Substitutions in an antibody Fv directed at a bacterial FeoB-type G domain

The binder covers a stretch of β-strands, the adjoining loops and the end of a helix on a bacterial FeoB-type G domain-containing protein. This surface mixes charged, polar and hydrophobic side chains. All structures and binding effects described here come from computation, and none has been measured.

Target sequence: MNIVLVGNPNVGKSVIFNALTGKYVTVSNYPGTTVEVAKGVGKFSGHTLSVIDTPGVNSLTAHSEDEKVTKDILSRSDISAIVQVADSKNMKRSLLLTLELMELNIPLVLNLK

Starting Fv: VH: EVQLQESGAELMKPGASVKISCKATGYNITTRAIEWIKQRPGHSLEWIGEINASTGRTYYNEKVKGKVTFTADASSNTAYMQLSSLTSEDSAVYYCARKDDGFDYWGQGTTLTVSS VL: DIELTQSPATLSVTPGDSVSLSCRASQSIIAFLHWYQQKSHESPRLLIKYADDLLSGIPSRFSGSGSGTDFTLSINSVETEDFGVYFCQQTDFGYATFGGGTKLDIK

Binder residues are marked HC (heavy chain) or LC (light chain) and numbered sequentially along each chain; unmarked residues belong to the target. Each round is compared with the working design, the best obtained up to that point.

Round 1 combines HC Ala33→Thr with LC Asp52→Ala, and predicted binding deteriorates. Originally, the HC Ala33 backbone in CDR-H1 hydrogen-bonds to Ser77, and LC Asp52 in CDR-L2 forms a salt bridge with Lys43. The variant cannot be placed reliably on the target, so the responsible change is unclear. Neither is kept.

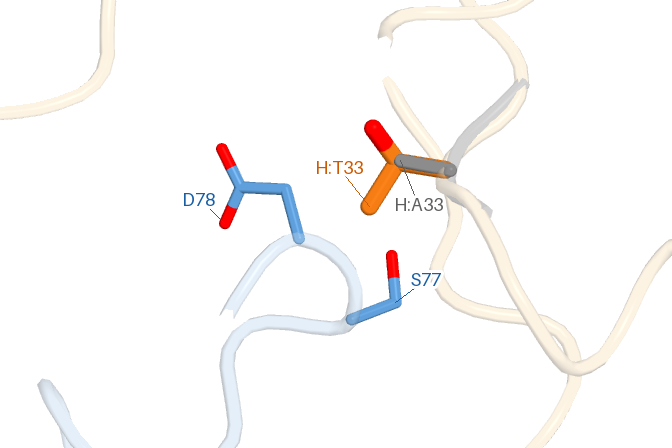
HC Ala33→Thr, overlaid on the earlier pose near Ser77 and Asp78, with the old side chain gray, the new one orange and target residues blue. Throughout, dashed lines are the polar contacts of just the one model drawn; only those that persist from model to model count as bonds in the text.

In round 2, HC Arg57→Tyr appears beneficial to predicted binding. The CDR-H2 arginine forms a salt bridge with Asp72 and a hydrogen bond to Ser75. Tyrosine hydrogen-bonds to Asp72 and lies against Asp72, Ser75 and Arg76, suggesting that a neutral ring suits this helix end better than a positive charge near Arg76. It enters the working design.

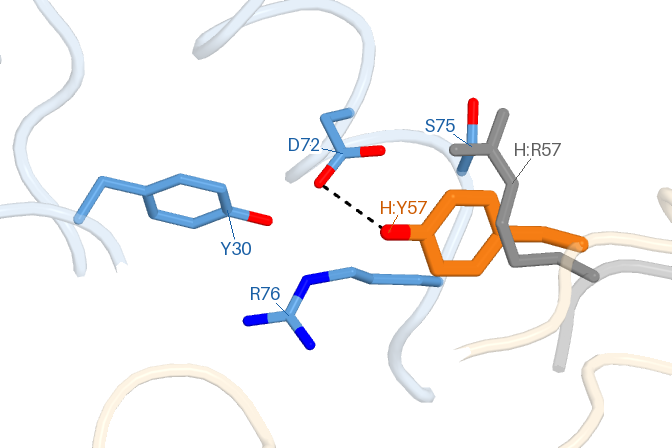
HC Arg57→Tyr with Tyr30, Asp72, Ser75 and Arg76.

Applied together in round 3, HC Tyr57→Trp and LC Tyr50→Ser are predicted to be highly detrimental. LC Tyr50, in CDR-L2, rests on Thr48 and Ser50 and hydrogen-bonds to Asn2 and, through backbone, Lys43. Serine probably covers less of these strands, while tryptophan may crowd the helix. No dependable pose emerges to test either idea, and both are dropped.

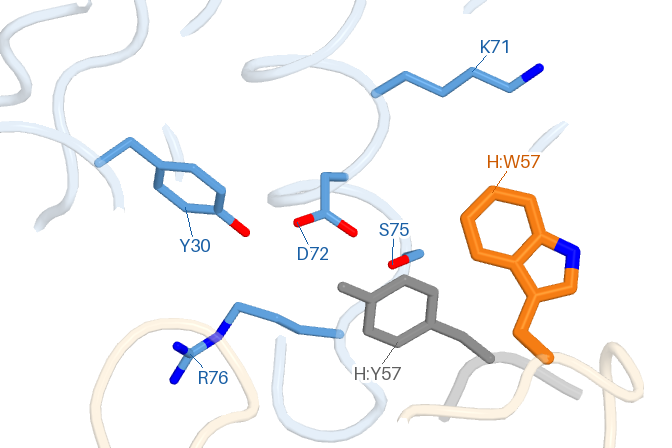
HC Tyr57→Trp with Tyr30, Lys71, Asp72, Ser75 and Arg76.

Round 4 pairs HC Arg32→Ile with HC Asn52→Phe: predicted binding falls sharply. HC Arg32 only grazes Asp78, whereas HC Asn52 hydrogen-bonds to the Ser75 backbone. Both replacements put hydrophobic groups beside a polar patch, a plausible cost, although the variant's placement is too uncertain to confirm it. The pair is discarded.

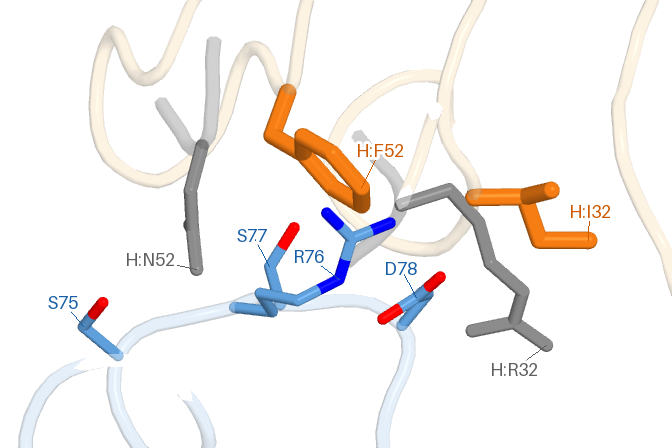
HC Asn52→Phe and HC Arg32→Ile beside Ser75, Arg76, Ser77 and Asp78.

In round 5, HC Tyr57→Glu, LC Tyr50→Leu and LC Tyr95→Phe appear severely detrimental in the model. The first two remove rings that contact the target, and glutamate may repel Asp72; LC Tyr95 has only marginal contact with Arg76. With no reliable pose, the effects cannot be separated, and all three tyrosines stay.

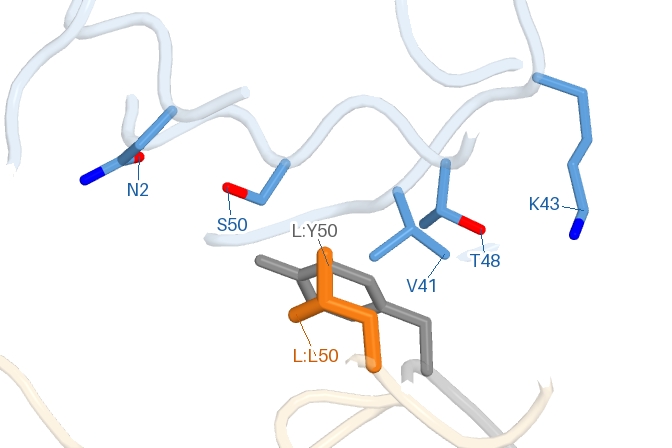
LC Tyr50→Leu with Asn2, Val41, Lys43, Thr48 and Ser50.

Introduced in round 6, HC Ser54→Lys and LC Ala31→Leu are predicted to benefit binding. The serine has no stable contact, but lysine reaches the backbone of Leu104 and Asn105 to form hydrogen bonds. In CDR-L1, leucine extends the alanine's contact with Val41 to Tyr24, a good chemical match for both. Either could explain the gain, and both are carried forward.

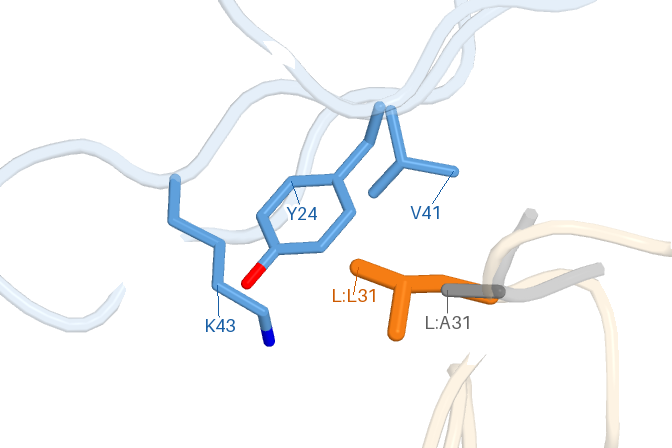
LC Ala31→Leu with Tyr24, Val41 and Lys43.

The result for LC Ile30→Ala in round 7 is that predicted binding holds steady. Alanine retains the CDR-L1 contacts with Val25 and Thr26 but gives up Tyr24 and Gly40. Compensation may come from LC Ser28, which gains a backbone hydrogen bond with Thr26, and LC Ser67, which meets Tyr24. The working design is unchanged.

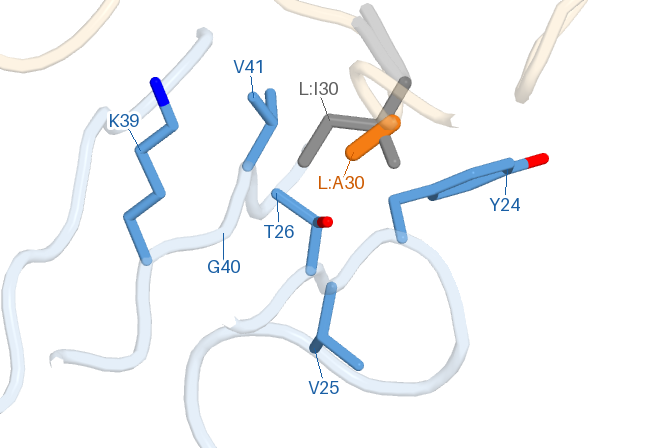
LC Ile30→Ala with Tyr24, Val25, Thr26 and Lys39 to Val41.

In round 8, LC Asp92→Ala appears detrimental to predicted binding. The CDR-L3 salt bridge with Lys39 gives way to a backbone hydrogen bond, and neighboring LC Phe93 loses Tyr30, Pro31 and Val37. A new salt bridge between HC Glu50 and Arg76 evidently does not make up for this, and the aspartate stays.

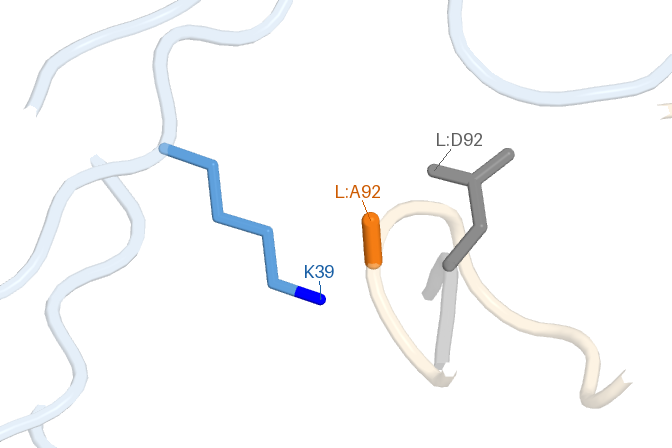
LC Asp92→Ala beside Lys39.

Combined in round 9, LC Ile30→Ala and LC Asp52→Ser are predicted to be beneficial. Alanine again contacts Val25 and Thr26, while serine replaces the Lys43 salt bridge with a hydrogen bond. Elsewhere, HC Glu50 pairs with Arg76 and HC Lys99 with Asp78, although HC Asp101 loses its bond to Met1. Since the alanine alone was neutral, the serine probably contributes, by itself or through the combination. Both are adopted.

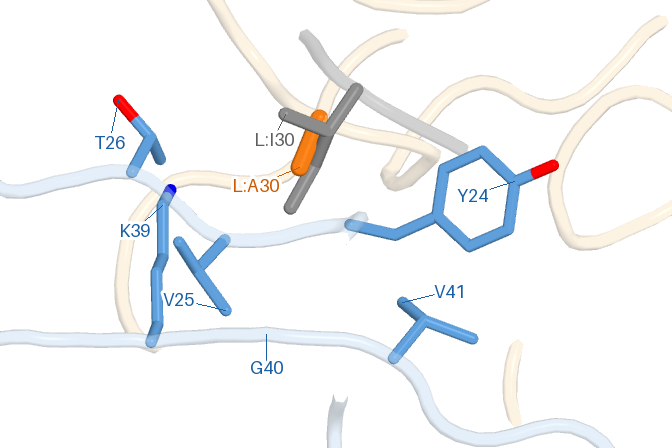
LC Ile30→Ala with Tyr24 to Thr26 and Lys39 to Val41.

Round 10 tests LC Ala30→Arg, and predicted binding deteriorates greatly. Alanine sits against Val25 and Thr26, whereas the arginine variant has no credible pose. Because isoleucine also fits here, the likely difficulty is arginine's length or its charge near Lys39. Alanine remains.

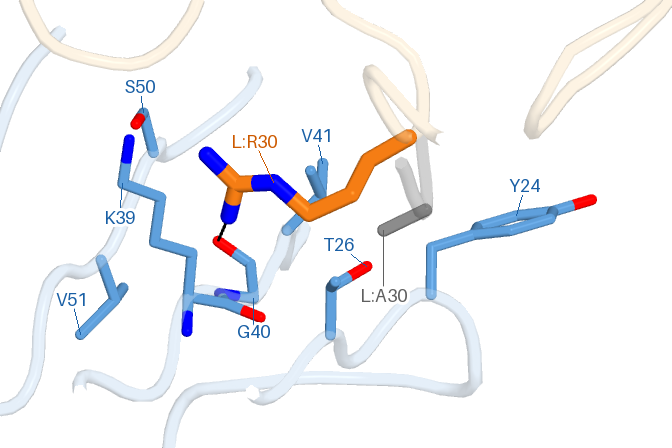
LC Ala30→Arg with Tyr24, Thr26, Lys39, Val41 and Ser50.

In round 11, HC Lys54→Val, LC Phe32→Tyr and LC Thr91→Leu appear beneficial to modelled binding. The lysine by now only brushes Asn105, and valine makes no lasting contact. Tyrosine preserves the CDR-L1 ring's contact with Lys39, Gly40 and Val41 and adds hydrogen bonds to Ser50 and the Gly40 backbone. Leucine keeps threonine's backbone bond with Lys39, and HC Tyr59 gains bonds to the Ser75 and Arg76 backbone. The added hydroxyl is a plausible cause but is not isolated. All three join the working design.

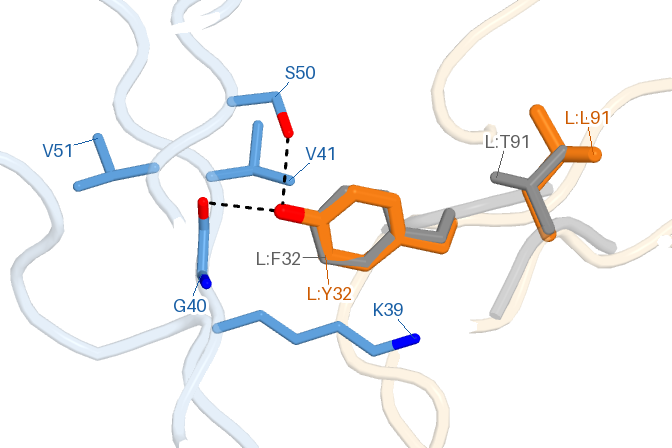
LC Phe32→Tyr and LC Thr91→Leu with Lys39, Gly40, Val41, Ser50 and Val51.

Applied in round 12, LC Phe93→Trp is predicted to be detrimental. Tryptophan keeps the CDR-L3 contacts with Tyr30, Pro31, Val37, Lys39 and Ile52 and adds a hydrogen bond to Ser28. However, HC Glu50 loses Arg76, and HC Tyr59 loses its bonds to the Asp72 and Ser75 backbone. The larger ring may shift the heavy chain's position, and phenylalanine is retained.

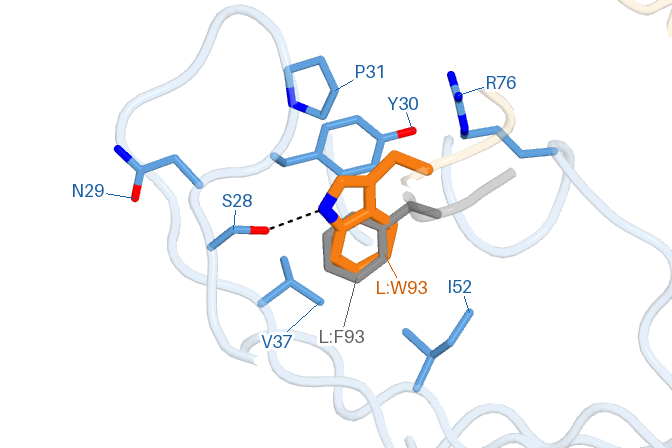
LC Phe93→Trp with Ser28, Tyr30, Pro31, Val37, Ile52 and Arg76.

For LC Ser52→Ala in round 13, predicted binding holds steady. The hydrogen bond to Lys43 shrinks to a slight contact, and LC Tyr50 also loses its backbone bond with that residue. These bonds therefore seem to contribute little. The working design keeps serine.

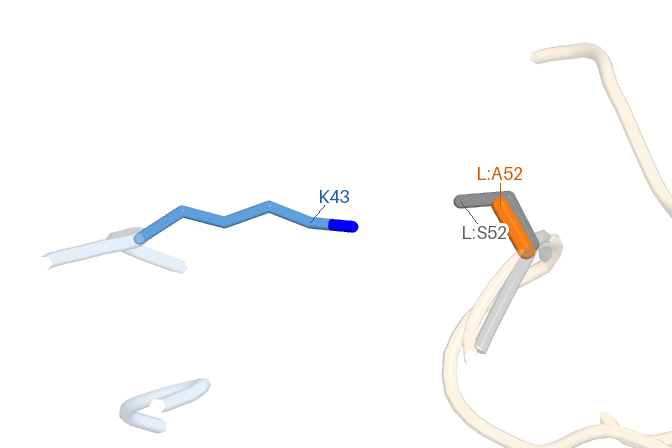
LC Ser52→Ala beside Lys43.

In round 14, HC Glu50→Thr, LC Ala30→Leu and LC Gly94→Ala appear strongly detrimental to predicted binding. Leucine adds contact with Tyr24, and alanine turns glycine's faint contact with Arg76 into a backbone hydrogen bond. Threonine, however, loses the Arg76 salt bridge, and HC Tyr59 loses its bonds to the target backbone. The losses around Arg76 may outweigh the gains, and the set is rejected.

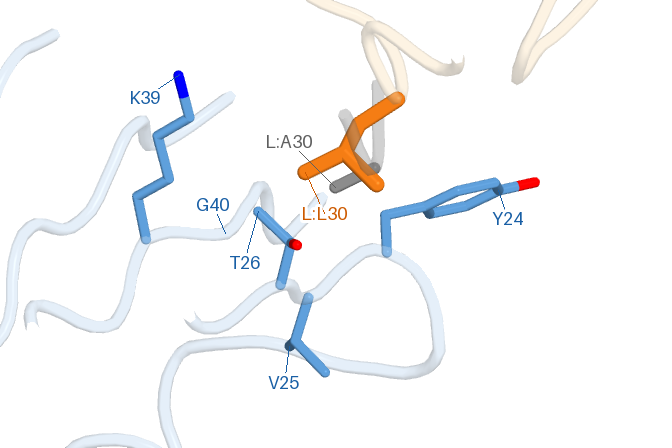
LC Ala30→Leu with Tyr24, Val25, Thr26, Lys39 and Gly40.

Applied in round 15, HC Asp101→Ala and LC Tyr32→His are predicted to weaken binding greatly. The CDR-H3 aspartate lies only loosely against Met1 and Asn2, and alanine has no steady contact. Histidine still hydrogen-bonds to Ser50 but loses the Gly40 bond, and HC Tyr59 again loses backbone bonds. The shorter ring may fit these strands less well, though its effect is not isolated. Neither is kept.

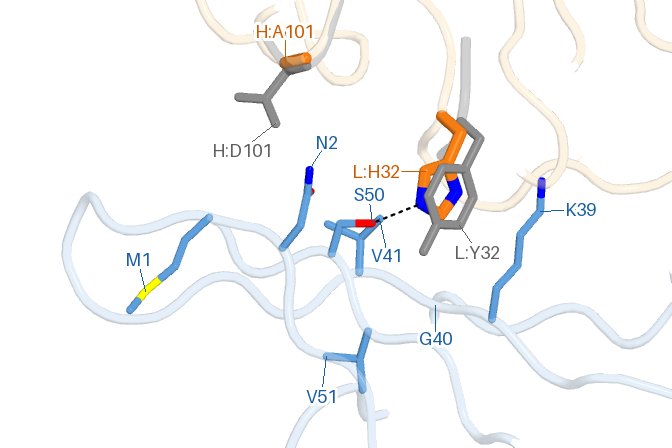
LC Tyr32→His and HC Asp101→Ala with Met1, Asn2, Lys39 to Val41 and Ser50.

Round 16 combines LC Tyr32→Phe with LC Phe93→Ser: predicted binding drops steeply. Without the hydroxyl, LC Phe32 cannot hydrogen-bond to Gly40 or Ser50. Serine keeps Ile52 and the backbone bond with Arg76 but leaves Tyr30, Pro31, Val37 and Lys39, probably forfeiting much hydrophobic burial. HC Tyr59 also loses its backbone bonds. Both are discarded.

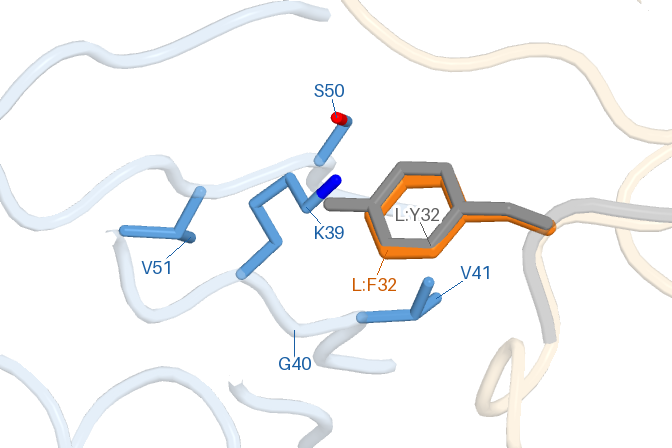
LC Tyr32→Phe with Lys39, Gly40, Val41, Ser50 and Val51.

In round 17, LC Asp92→Ala, now on the updated working design, appears highly detrimental to predicted binding. As in round 8, a backbone hydrogen bond replaces the Lys39 salt bridge. The light chain gains contacts with Tyr24, Thr26 and Ser28, but HC Tyr59 loses its backbone bonds. Two losses from this substitution alone suggest that the charge pair anchors the pose, and aspartate stays.

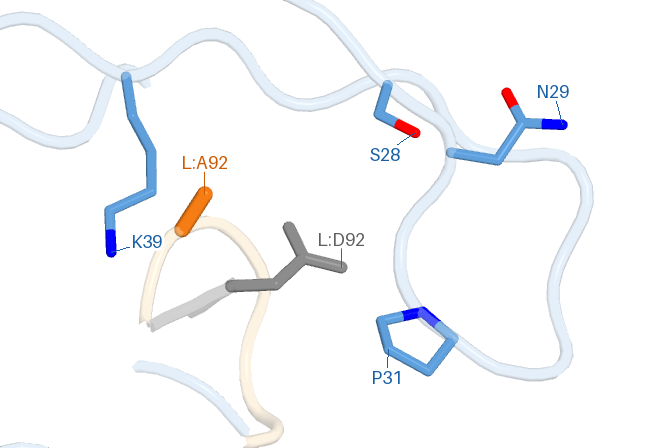
LC Asp92→Ala with Ser28, Asn29, Pro31 and Lys39.

Applied in round 18, HC Tyr57→Arg, LC Ala30→Gly and LC Tyr32→Phe are predicted to be very detrimental. Arginine trades the tyrosine's remaining contact, with Ser75, for a salt bridge with Asp72. Glycine loses Val25 and hardly reaches Thr26, and phenylalanine forfeits the Gly40 and Ser50 bonds. HC Glu50 also loses Arg76, and HC Tyr59 its bonds to Asp72 and Ser75. No single cause can be assigned, and none is adopted.

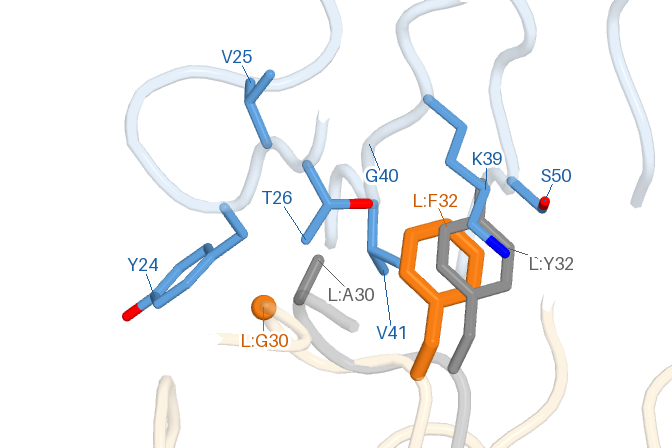
LC Tyr32→Phe and LC Ala30→Gly with Tyr24 to Thr26, Lys39 to Val41 and Ser50.

The best design overall is that of round 11, which has a confidently modelled interface and is predicted to bind far better than the start. It carries HC Ser54→Val and HC Arg57→Tyr, with LC Ile30→Ala, LC Ala31→Leu, LC Phe32→Tyr, LC Asp52→Ser and LC Thr91→Leu.

Final Fv: VH: EVQLQESGAELMKPGASVKISCKATGYNITTRAIEWIKQRPGHSLEWIGEINAVTGYTYYNEKVKGKVTFTADASSNTAYMQLSSLTSEDSAVYYCARKDDGFDYWGQGTTLTVSS VL: DIELTQSPATLSVTPGDSVSLSCRASQSIALYLHWYQQKSHESPRLLIKYASDLLSGIPSRFSGSGSGTDFTLSINSVETEDFGVYFCQQLDFGYATFGGGTKLDIK

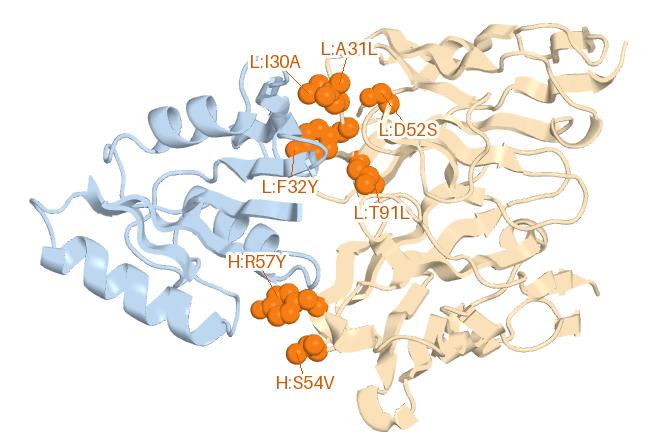
The final complex, with the target pale blue, the binder pale orange and side chains that differ from the start as orange spheres.

On the strands and nearby loops, the predictions favor an acidic LC Asp92 against Lys39, flanked by aromatic rings. LC Phe93 covers Tyr30, Pro31 and Val37, and the smaller phenylalanine is preferred to tryptophan. LC Tyr32 and LC Tyr50 supply flat packing and hydrogen bonds, although neither was changed alone. Modest aliphatic side chains suit LC Ala30 and LC Leu31, while serine or alanine serves at LC position 52.

Around Ser75 and Arg76, the predictions favor tyrosine over arginine at HC position 57. The best design also uses HC Glu50 against Arg76, HC Lys99 against Asp78, and HC Asn52 and HC Tyr59 for bonds to the target backbone. They argue against arginine at LC position 30, loss of the Lys39 salt bridge, and changes that gain a local contact while loosening this heavy-chain network.